# Residue-level determinants of a nanobody interface on an ABM domain

## The starting design

The target is an ABM domain-containing protein from Comamonadaceae, and the binder is a nanobody. Every structure and every binding effect described here is a computed prediction, not a laboratory measurement. Residues are numbered sequentially along each chain shown, so the numbers do not follow antibody conventions.

Target sequence: MRAVMVRYRVKPEMAAENERLVRAVYAELQAVKPAGLSYQTHKLADGVSFVHVAMYGDGVLESPLPGLTAFKAFTADIKARCDELPVTQELQPIGFFSSLS

Starting nanobody sequence: QVQLQESGGGLVQAGGSLRLSCAVSGSISSILSLDWYRQAPGKQRELVASLYSSGSTDYADSVKGRFTITRDNAKNTVYLQMNSLKPEDTAVYYCHAFVLLGDFRTAFREYWGQGTQVTVSS

Here is the predicted structure of the unmutated complex.
Amino acid sequence: MRAVMVRYRVKPEMAAENERLVRAVYAELQAVKPAGLSYQTHKLADGVSFVHVAMYGDGVLESPLPGLTAFKAFTADIKARCDELPVTQELQPIGFFSSLS
Amino acid sequence: QVQLQESGGGLVQAGGSLRLSCAVSGSISSILSLDWYRQAPGKQRELVASLYSSGSTDYADSVKGRFTITRDNAKNTVYLQMNSLKPEDTAVYYCHAFVLLGDFRTAFREYWGQGTQVTVSS
Repeated sequence: MRAVMVRYRVKPEMAAENERLVRAVYAELQAVKPAGLSYQTHKLADGVSFVHVAMYGDGVLESPLPGLTAFKAFTADIKARCDELPVTQELQPIGFFSSLS
Repeated sequence: QVQLQESGGGLVQAGGSLRLSCAVSGSISSILSLDWYRQAPGKQRELVASLYSSGSTDYADSVKGRFTITRDNAKNTVYLQMNSLKPEDTAVYYCHAFVLLGDFRTAFREYWGQGTQVTVSS
């Protein structure tokens, strides 16, 4: 199990657009249902900071995210939307539990 | 995994023109934007121009209408055409790439060139 976190801050006037682009990624994920991915995105209380967490199952050699049309659209201009650019941090998974459905 | 090499800096009189080049190699398909930054002595590095993978461009207000960022895909080279140069444009200019690695991670990375000096005399 491998995991990464991405954190960034968008310009206030771009927050709605960033959220729209992220929601399109999730619509595509719901349609494609790629195997071996757990993915979540959260907007922080300041309304402009976003955190994405991705977890990949053992044996996943490539992330399915860059192949999604909506993910390409989300990432293409992300630098233009940001006051603080995305930073990726590798995470060591310690545990995972969910009973949400 | 992206290499950037600037050239074309030098000394030019105010009102003159100069074209900077940035040769790009390595994992070019992973690049989300190619950018020019500049840093004058005693100042913070500032964004000058961006060229996004979408084809869109952005410019700092101080250079709009005078500077143009372009790309030659055949040569894998990004240019900054600088016209109507002013003494306040004097700085080290850096080529920059903002990259998304597409392996098992979705890792954002930044790569920087070594910089090229532009000096505008009054």

The modelled nanobody sits across a helical stretch of the target (P66 to A80), the neighboring strands and the loops between them. From CDR1, L32 lies against the target's T75, while D35 forms a salt bridge with the target's K79. From CDR2, Y52 covers K79 and A80, and S54 hydrogen-bonds to D77. CDR3 supplies the rest: F98 rests on K79, L85 and P86; L100 on F71 and T75; F104 on R2 and E62; T106 on P66 and F71; and F108 on V6, I78 and P86. R105 pairs with the target's E90, and the backbone of F108 hydrogen-bonds to T88.

Each variant below changes the parent sequence, meaning the best design so far. Its mutations carry forward only if the variant becomes the new parent.

## S33E + F108V

S33, in CDR1, makes only slight contact with the target's K79. F108, in CDR3, fills a greasy patch formed by V6, I78 and P86. The double variant is predicted to bind much more weakly, and the parent stays as it was. The model reaches no dependable pose, so new contacts cannot be read. One plausible reason is that valine is too small to replace phenylalanine on this patch, though S33E may share the blame.

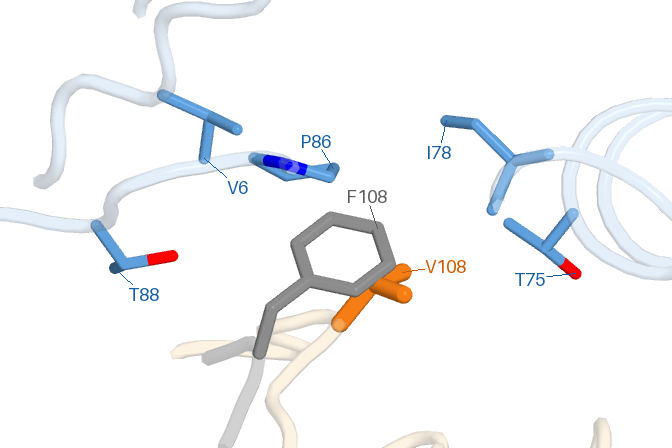
F108V with the target's V6, T75, I78, P86 and T88; the old side chain is gray, the new one orange and the target's residues blue. In every panel, a dashed line is a polar contact in that particular model; only those that persist from model to model count as bonds in the text.

## D35N + F104L

D35 holds the target's K79 through a salt bridge, and F104 lies against R2 and E62 at the other side of the interface. Changing both is computed to be highly unfavorable, so neither mutation is kept. Again the placement is too uncertain to interpret. Asparagine is close to aspartate in size but has no charge, so loss of the salt bridge to K79 is a likely contributor; the pair does not isolate it.

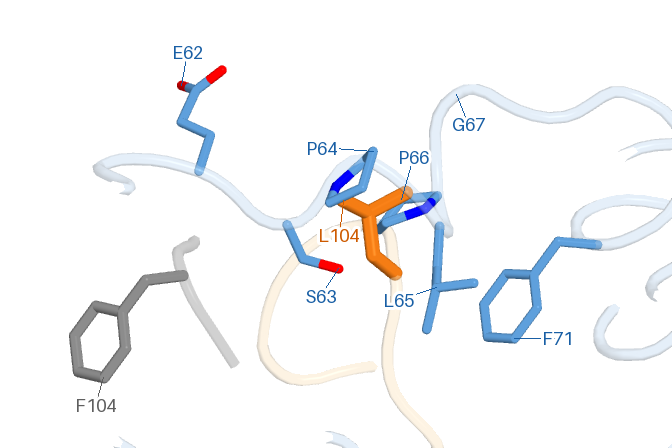
F104L laid onto the earlier design's pose, with the target's E62, S63, P64, L65, P66, G67 and F71.

## S53Y + F98V

S53, in CDR2, grazes the target's A76. F98, in CDR3, spans K79, L85 and P86. This variant is predicted to bind much more weakly than the parent, which remains in place. Y53 now packs against A76 and the binder's E110 reaches L85, but V98 keeps only K79. The smaller valine probably leaves L85 and P86 poorly covered, a loss the added tyrosine does not appear to repay.

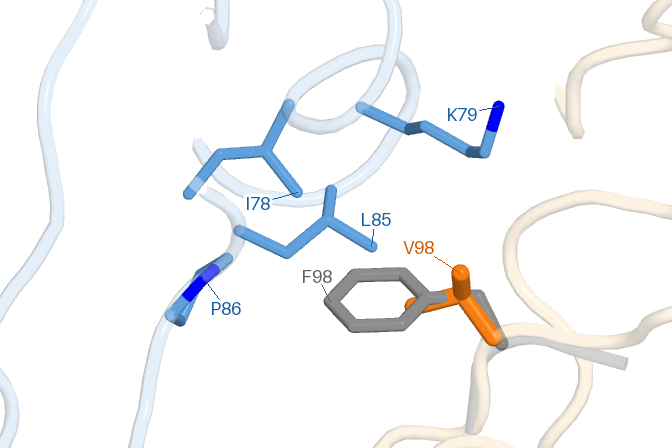
F98V with the target's I78, K79, L85 and P86.

## S53G + F108M

The same two regions are involved in S53G, where serine has only its light contact with A76, and F108M, where phenylalanine sits on V6, I78 and P86. Together the mutations are computed to be favorable, and both enter the parent sequence. G53 forms a backbone-to-backbone hydrogen bond with A76. M108 still covers P86 and keeps its backbone bonded to T88, while S54 adds a backbone hydrogen bond to D77. Methionine is long and hydrophobic, which may let it serve this patch in place of phenylalanine; the pair does not show which mutation matters more.

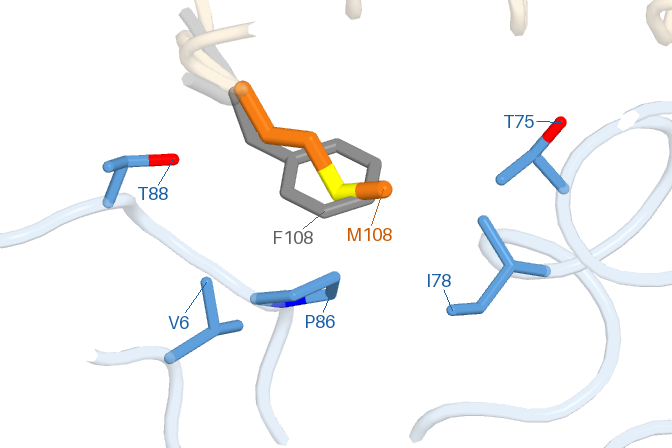
F108M with the target's V6, T75, I78, P86 and T88.

## F104R + R105T

In the new parent, F104 touches the target's R2, Y56 and E62, and its backbone bonds with that of S63. R105 pairs with E90 but also lies close to the like-charged R2. Swapping in R104 and T105 is predicted to give tighter binding, and both mutations are carried forward. R104 packs against L61 and its backbone hydrogen-bonds to R2, although its positive charge is also near R2. T105 has only marginal contacts, and the salt bridge to E90 is gone. These contacts do not clearly explain the gain.

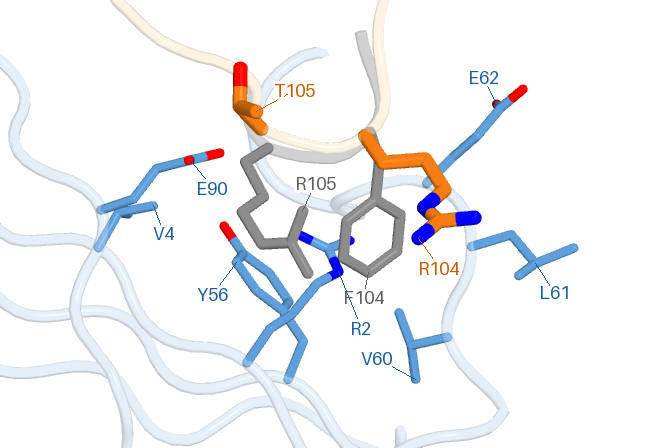
F104R and R105T with the target's R2, Y56, V4, V60, L61, E62 and E90.

## T106P + M108F

T106 rests on the target's S63 and P66; M108 rests on T75 and P86, with its backbone bonded to T88. Replacing them with proline and phenylalanine leaves predicted binding about the same, and the parent is retained. P106 keeps both of its neighbors, and F108 adds V6 and I78. Meanwhile, the backbone hydrogen bonds from G53 to A76 and from S54 to D77 disappear. The hydrophobic gains and the lost CDR2 bonds may roughly cancel.

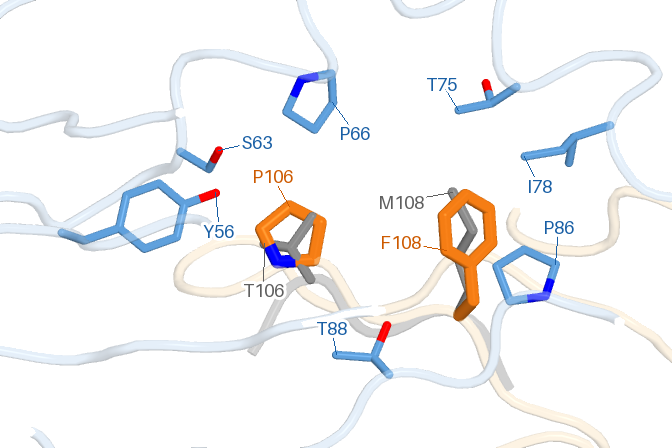
M108F and T106P with the target's Y56, S63, P66, T75, I78, P86 and T88.

## G53A + R104N

G53 contributes its backbone bond to the target's A76, while R104 bonds to R2 through its backbone and lies along L61. With alanine and asparagine in their places, the variant is computed to be unfavorable, and the parent is unchanged. A53 retains the backbone bond and adds side-chain contact with A76. N104 keeps the bond to R2 but no longer reaches L61, as might be expected of a shorter side chain. S54 also loses its backbone bond to D77.

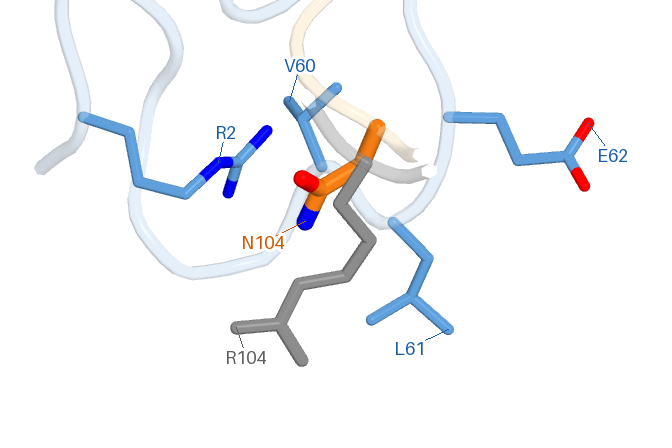
R104N with the target's R2, V60, L61 and E62.

## S33T + T105S

S33 now packs against the target's K79, and T105 lightly brushes R2, V4 and E90. Exchanging these two small polar residues for close relatives is predicted to weaken binding, so the parent stands. T33 still meets K79, and S105 still has only light contacts. F98, however, loses its contact with K79. Such modest local changes do not readily account for the result.

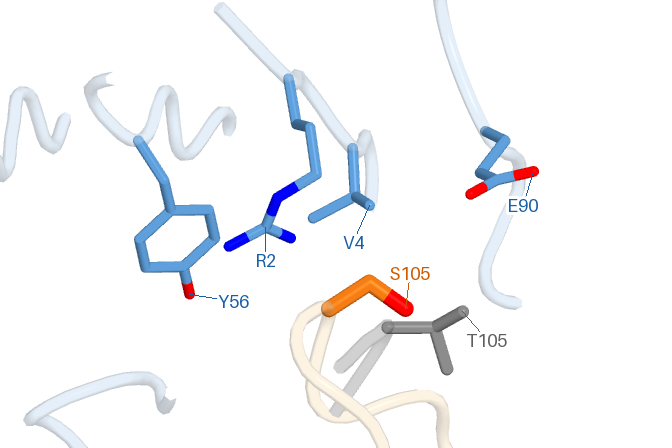
T105S with the target's R2, V4, Y56 and E90.

## R104H + M108I

Here R104, which runs along the target's L61, becomes histidine, and M108, which covers T75 and P86, becomes isoleucine. Predicted binding is much weaker, and neither mutation is adopted. H104 hydrogen-bonds to R2 and still touches L61. I108 keeps P86 and the backbone bond to T88 but loses T75. Isoleucine's shorter reach may matter here, since position 104 keeps most of its contacts.

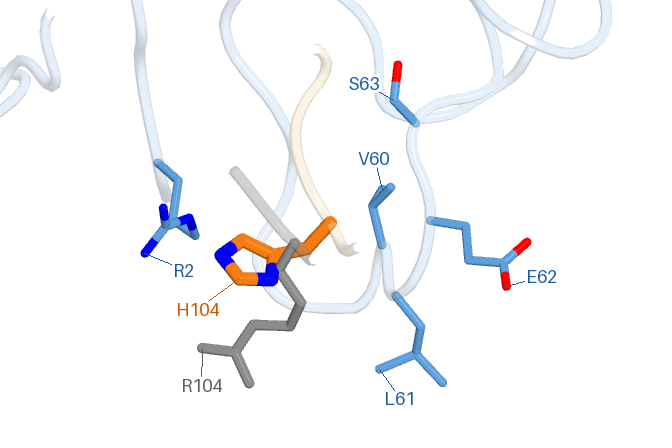
R104H with the target's R2, V60, L61, E62 and S63.

## S29G + S54G

S29, in CDR1, has a slight contact with the target's P66. S54 hydrogen-bonds to D77 through both its backbone and its side chain. The double glycine variant is computed to be very unfavorable, leaving the parent in place. G29 has no lasting contact, and G54 only skims D77, with both hydrogen bonds gone. Glycine lacks serine's hydroxyl, which probably accounts for part of the loss. Contacts from L100 to P66 and from R109 to the backbone of T88 vanish too.

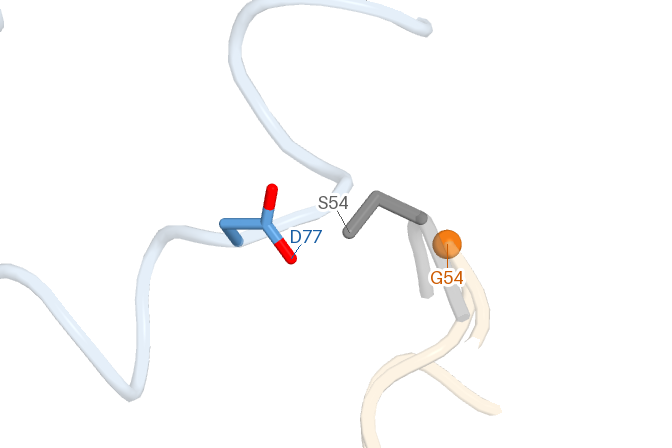
S54G with the target's D77.

## G53D + L100V

G53 bonds backbone to backbone with the target's A76, and L100 packs against P66. Aspartate and valine at these positions are predicted to make binding weaker, and the parent is kept. D53 touches A76 but loses the backbone bond, while V100 has no stable contact at all. Valine is shorter than leucine, which may be why it fails to reach P66.

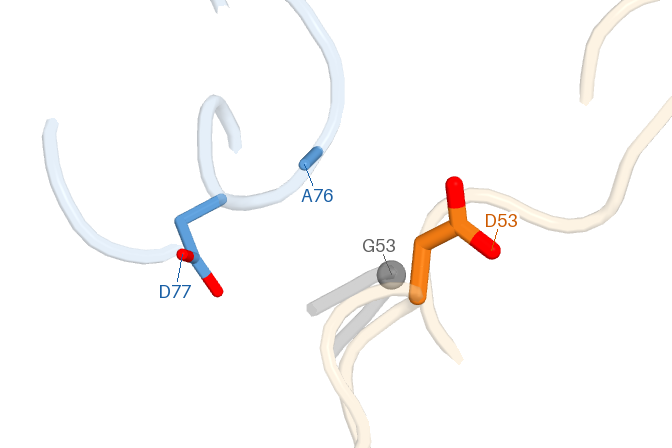
G53D with the target's A76 and D77.

## T105S + A107S

T105 has its light contacts with the target's R2, V4 and E90, and A107 lies against T88. Changing both to serine makes little predicted difference, and the parent carries on unaltered. S107 still meets T88, and S105 still makes only marginal contact. Both substitutions are small, which fits the muted effect. The result also makes T105S a less likely culprit in its earlier pairing with S33T.

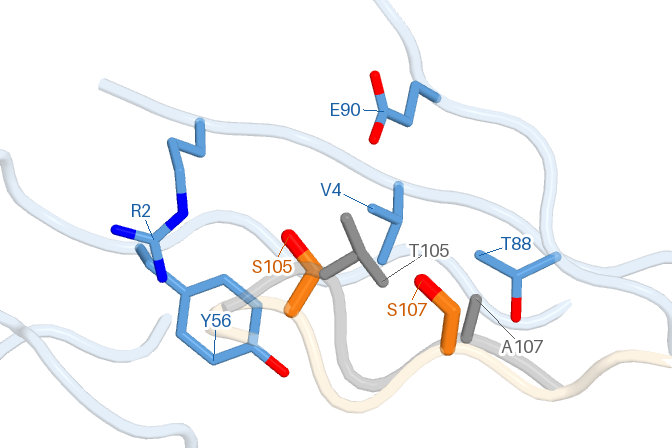
T105S and A107S with the target's R2, V4, Y56, T88 and E90.

## G53A + A107S

This variant joins two mutations already seen in other pairs: one at G53, bonded to the target's A76, and one at A107, beside T88. It is computed to be unfavorable, and the parent does not change. A53 again keeps its backbone bond and touches A76, yet S54 again loses its backbone bond to D77. Because A107S was tolerated alongside T105S, suspicion falls on G53A, whose added methyl may disturb this tight stretch of CDR2.

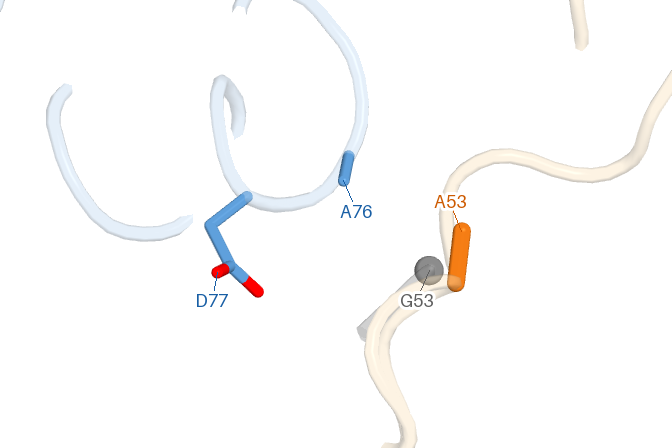
G53A with the target's A76 and D77.

## Y52I + S54P

Y52 spreads over the target's K79 and A80, next to S54 and its hydrogen bonds to D77. Replacing them with isoleucine and proline is predicted to weaken binding greatly, so the parent remains. The model finds no reliable placement to inspect. Proline cannot supply serine's hydroxyl, and isoleucine lacks tyrosine's aromatic ring; either loss could contribute.

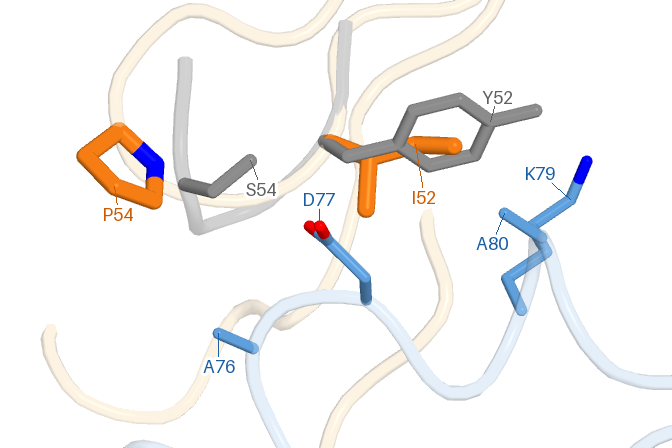
Y52I and S54P laid onto the earlier design's pose, with the target's A76, D77, K79 and A80.

## L100V + T105G

L100 rests on the target's P66, and T105 has its usual faint contacts with R2, V4 and E90. The valine and glycine variant is computed to be unfavorable, and neither mutation is taken up. V100 once more makes no stable contact, and G105 only grazes P66. As before, valine seems too short for this spot, although T105G could also play a part.

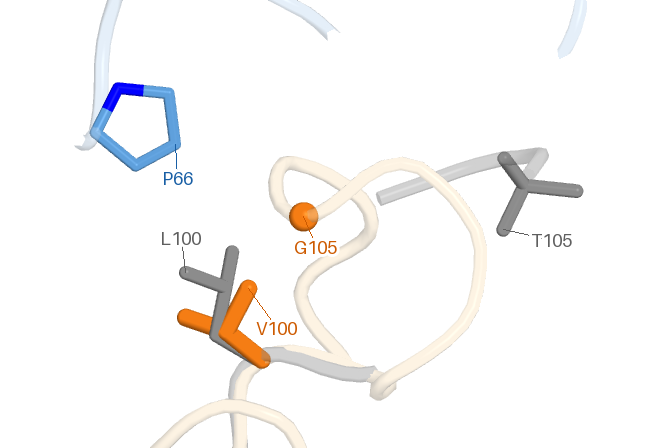
T105G and L100V, with the old binder laid onto the new pose, and the target's P66.

## S29I + T106P

S29 barely meets the target's P66, while T106 covers S63 and P66. With isoleucine and proline in their places, binding is predicted to be tighter, and both mutations join the parent. I29 now packs against P66, and P106 covers Y56 as well as S63 and P66. Hydrophobic I29 suits a proline surface better than serine does. T106P made little difference when paired with M108F, which hints at a role for I29 but does not prove it.

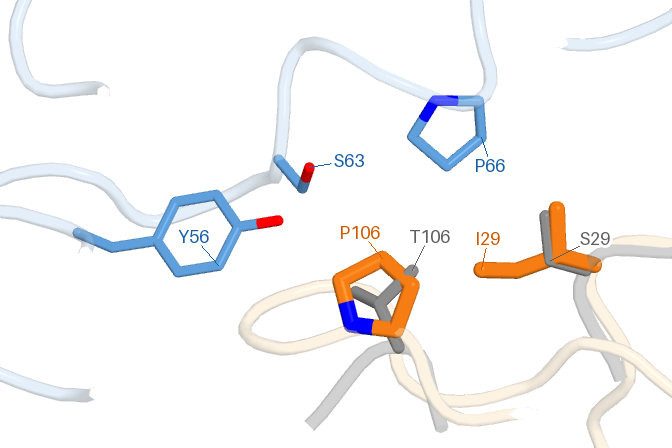
T106P and S29I with the target's Y56, S63 and P66.

## H96D + L100M

H96, in CDR3, lies at the edge of the target's K79, and L100 still rests on P66. Aspartate and methionine here are predicted to weaken binding, and the parent is preserved. The new contacts look attractive: D96 forms a salt bridge with K79, as does E110, and M100 reaches both P66 and F71. But D35 loses its packing on K79, so the extra acids may be competing for a lysine that is already well paired.

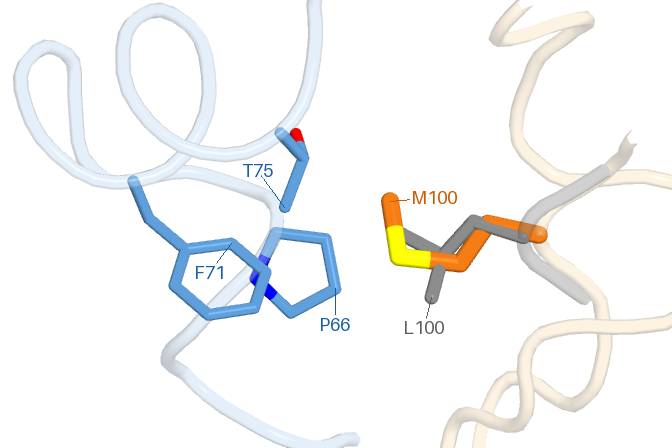
L100M with the target's P66, F71 and T75.

## D35T + S54M

D35 provides the salt bridge to the target's K79, and S54 the hydrogen bonds to D77. Substituting threonine and methionine is computed to be strongly unfavorable, and the parent is untouched. No trustworthy pose emerges. Threonine carries no charge to pair with K79, and methionine has no hydroxyl to offer D77, so both changes plausibly hurt.

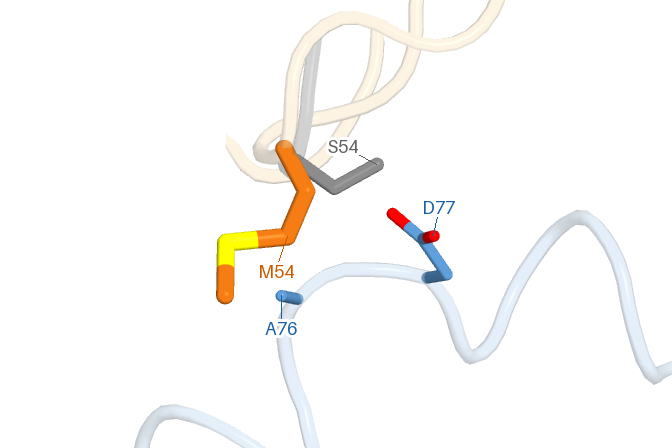
S54M laid onto the earlier design's pose, with the target's A76 and D77.

## The final design

The last parent sequence is the overall best. It carries S29I, S53G, F104R, R105T, T106P and F108M, and it is predicted to bind far more tightly than the starting design.

Final nanobody sequence: QVQLQESGGGLVQAGGSLRLSCAVSGSIISILSLDWYRQAPGKQRELVASLYGSGSTDYADSVKGRFTITRDNAKNTVYLQMNSLKPEDTAVYYCHAFVLLGDRTPAMREYWGQGTQVTVSS

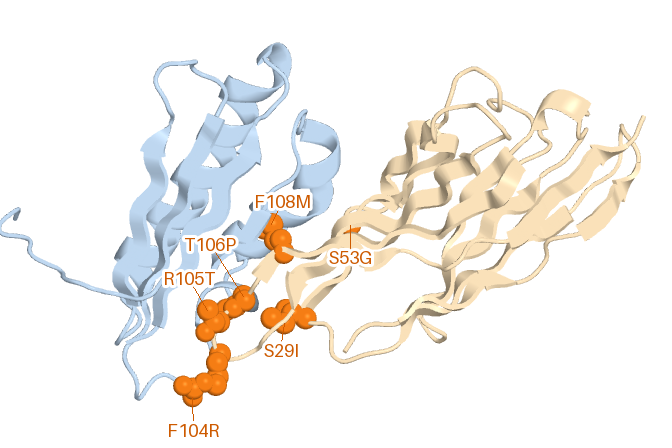
The whole final complex, with the target in pale blue, the binder in pale orange and the side chains that differ from the start as orange spheres.

## What this target wants from a binder

The predictions favor an acid at binder position 35, facing the target's K79. Both uncharged replacements, asparagine and threonine, appear in strongly weakened variants, though always with a second mutation. Adding another acid at position 96 does not help in the one pairing tried.

Next to it, serine at 54 suits the target's D77: glycine, proline and methionine all coincide with large predicted losses. Glycine is the preferred neighbor at 53, where alanine, aspartate and tyrosine each appear only in weakened pairs. Y52 is best kept aromatic over K79 and A80, on thinner evidence.

The hydrophobic positions need reach as well as greasiness. Phenylalanine at 98 covers K79, L85 and P86; leucine at 100 reaches P66, where valine twice fails to. At 108, methionine and phenylalanine both appear workable, whereas valine and isoleucine accompany large losses. Isoleucine at 29 and proline at 106 suit the surface around P66, with their separate shares unresolved.

Arginine at 104 and threonine at 105 belong to the best design, but the contacts do not explain why. Serine is tolerated at 105 and 107 when the two are changed together. Overall, the predictions advise against removing the charge at 35, losing the hydroxyl at 54, adding a side chain at 53 or shortening the hydrophobic residues that cover P66 and P86.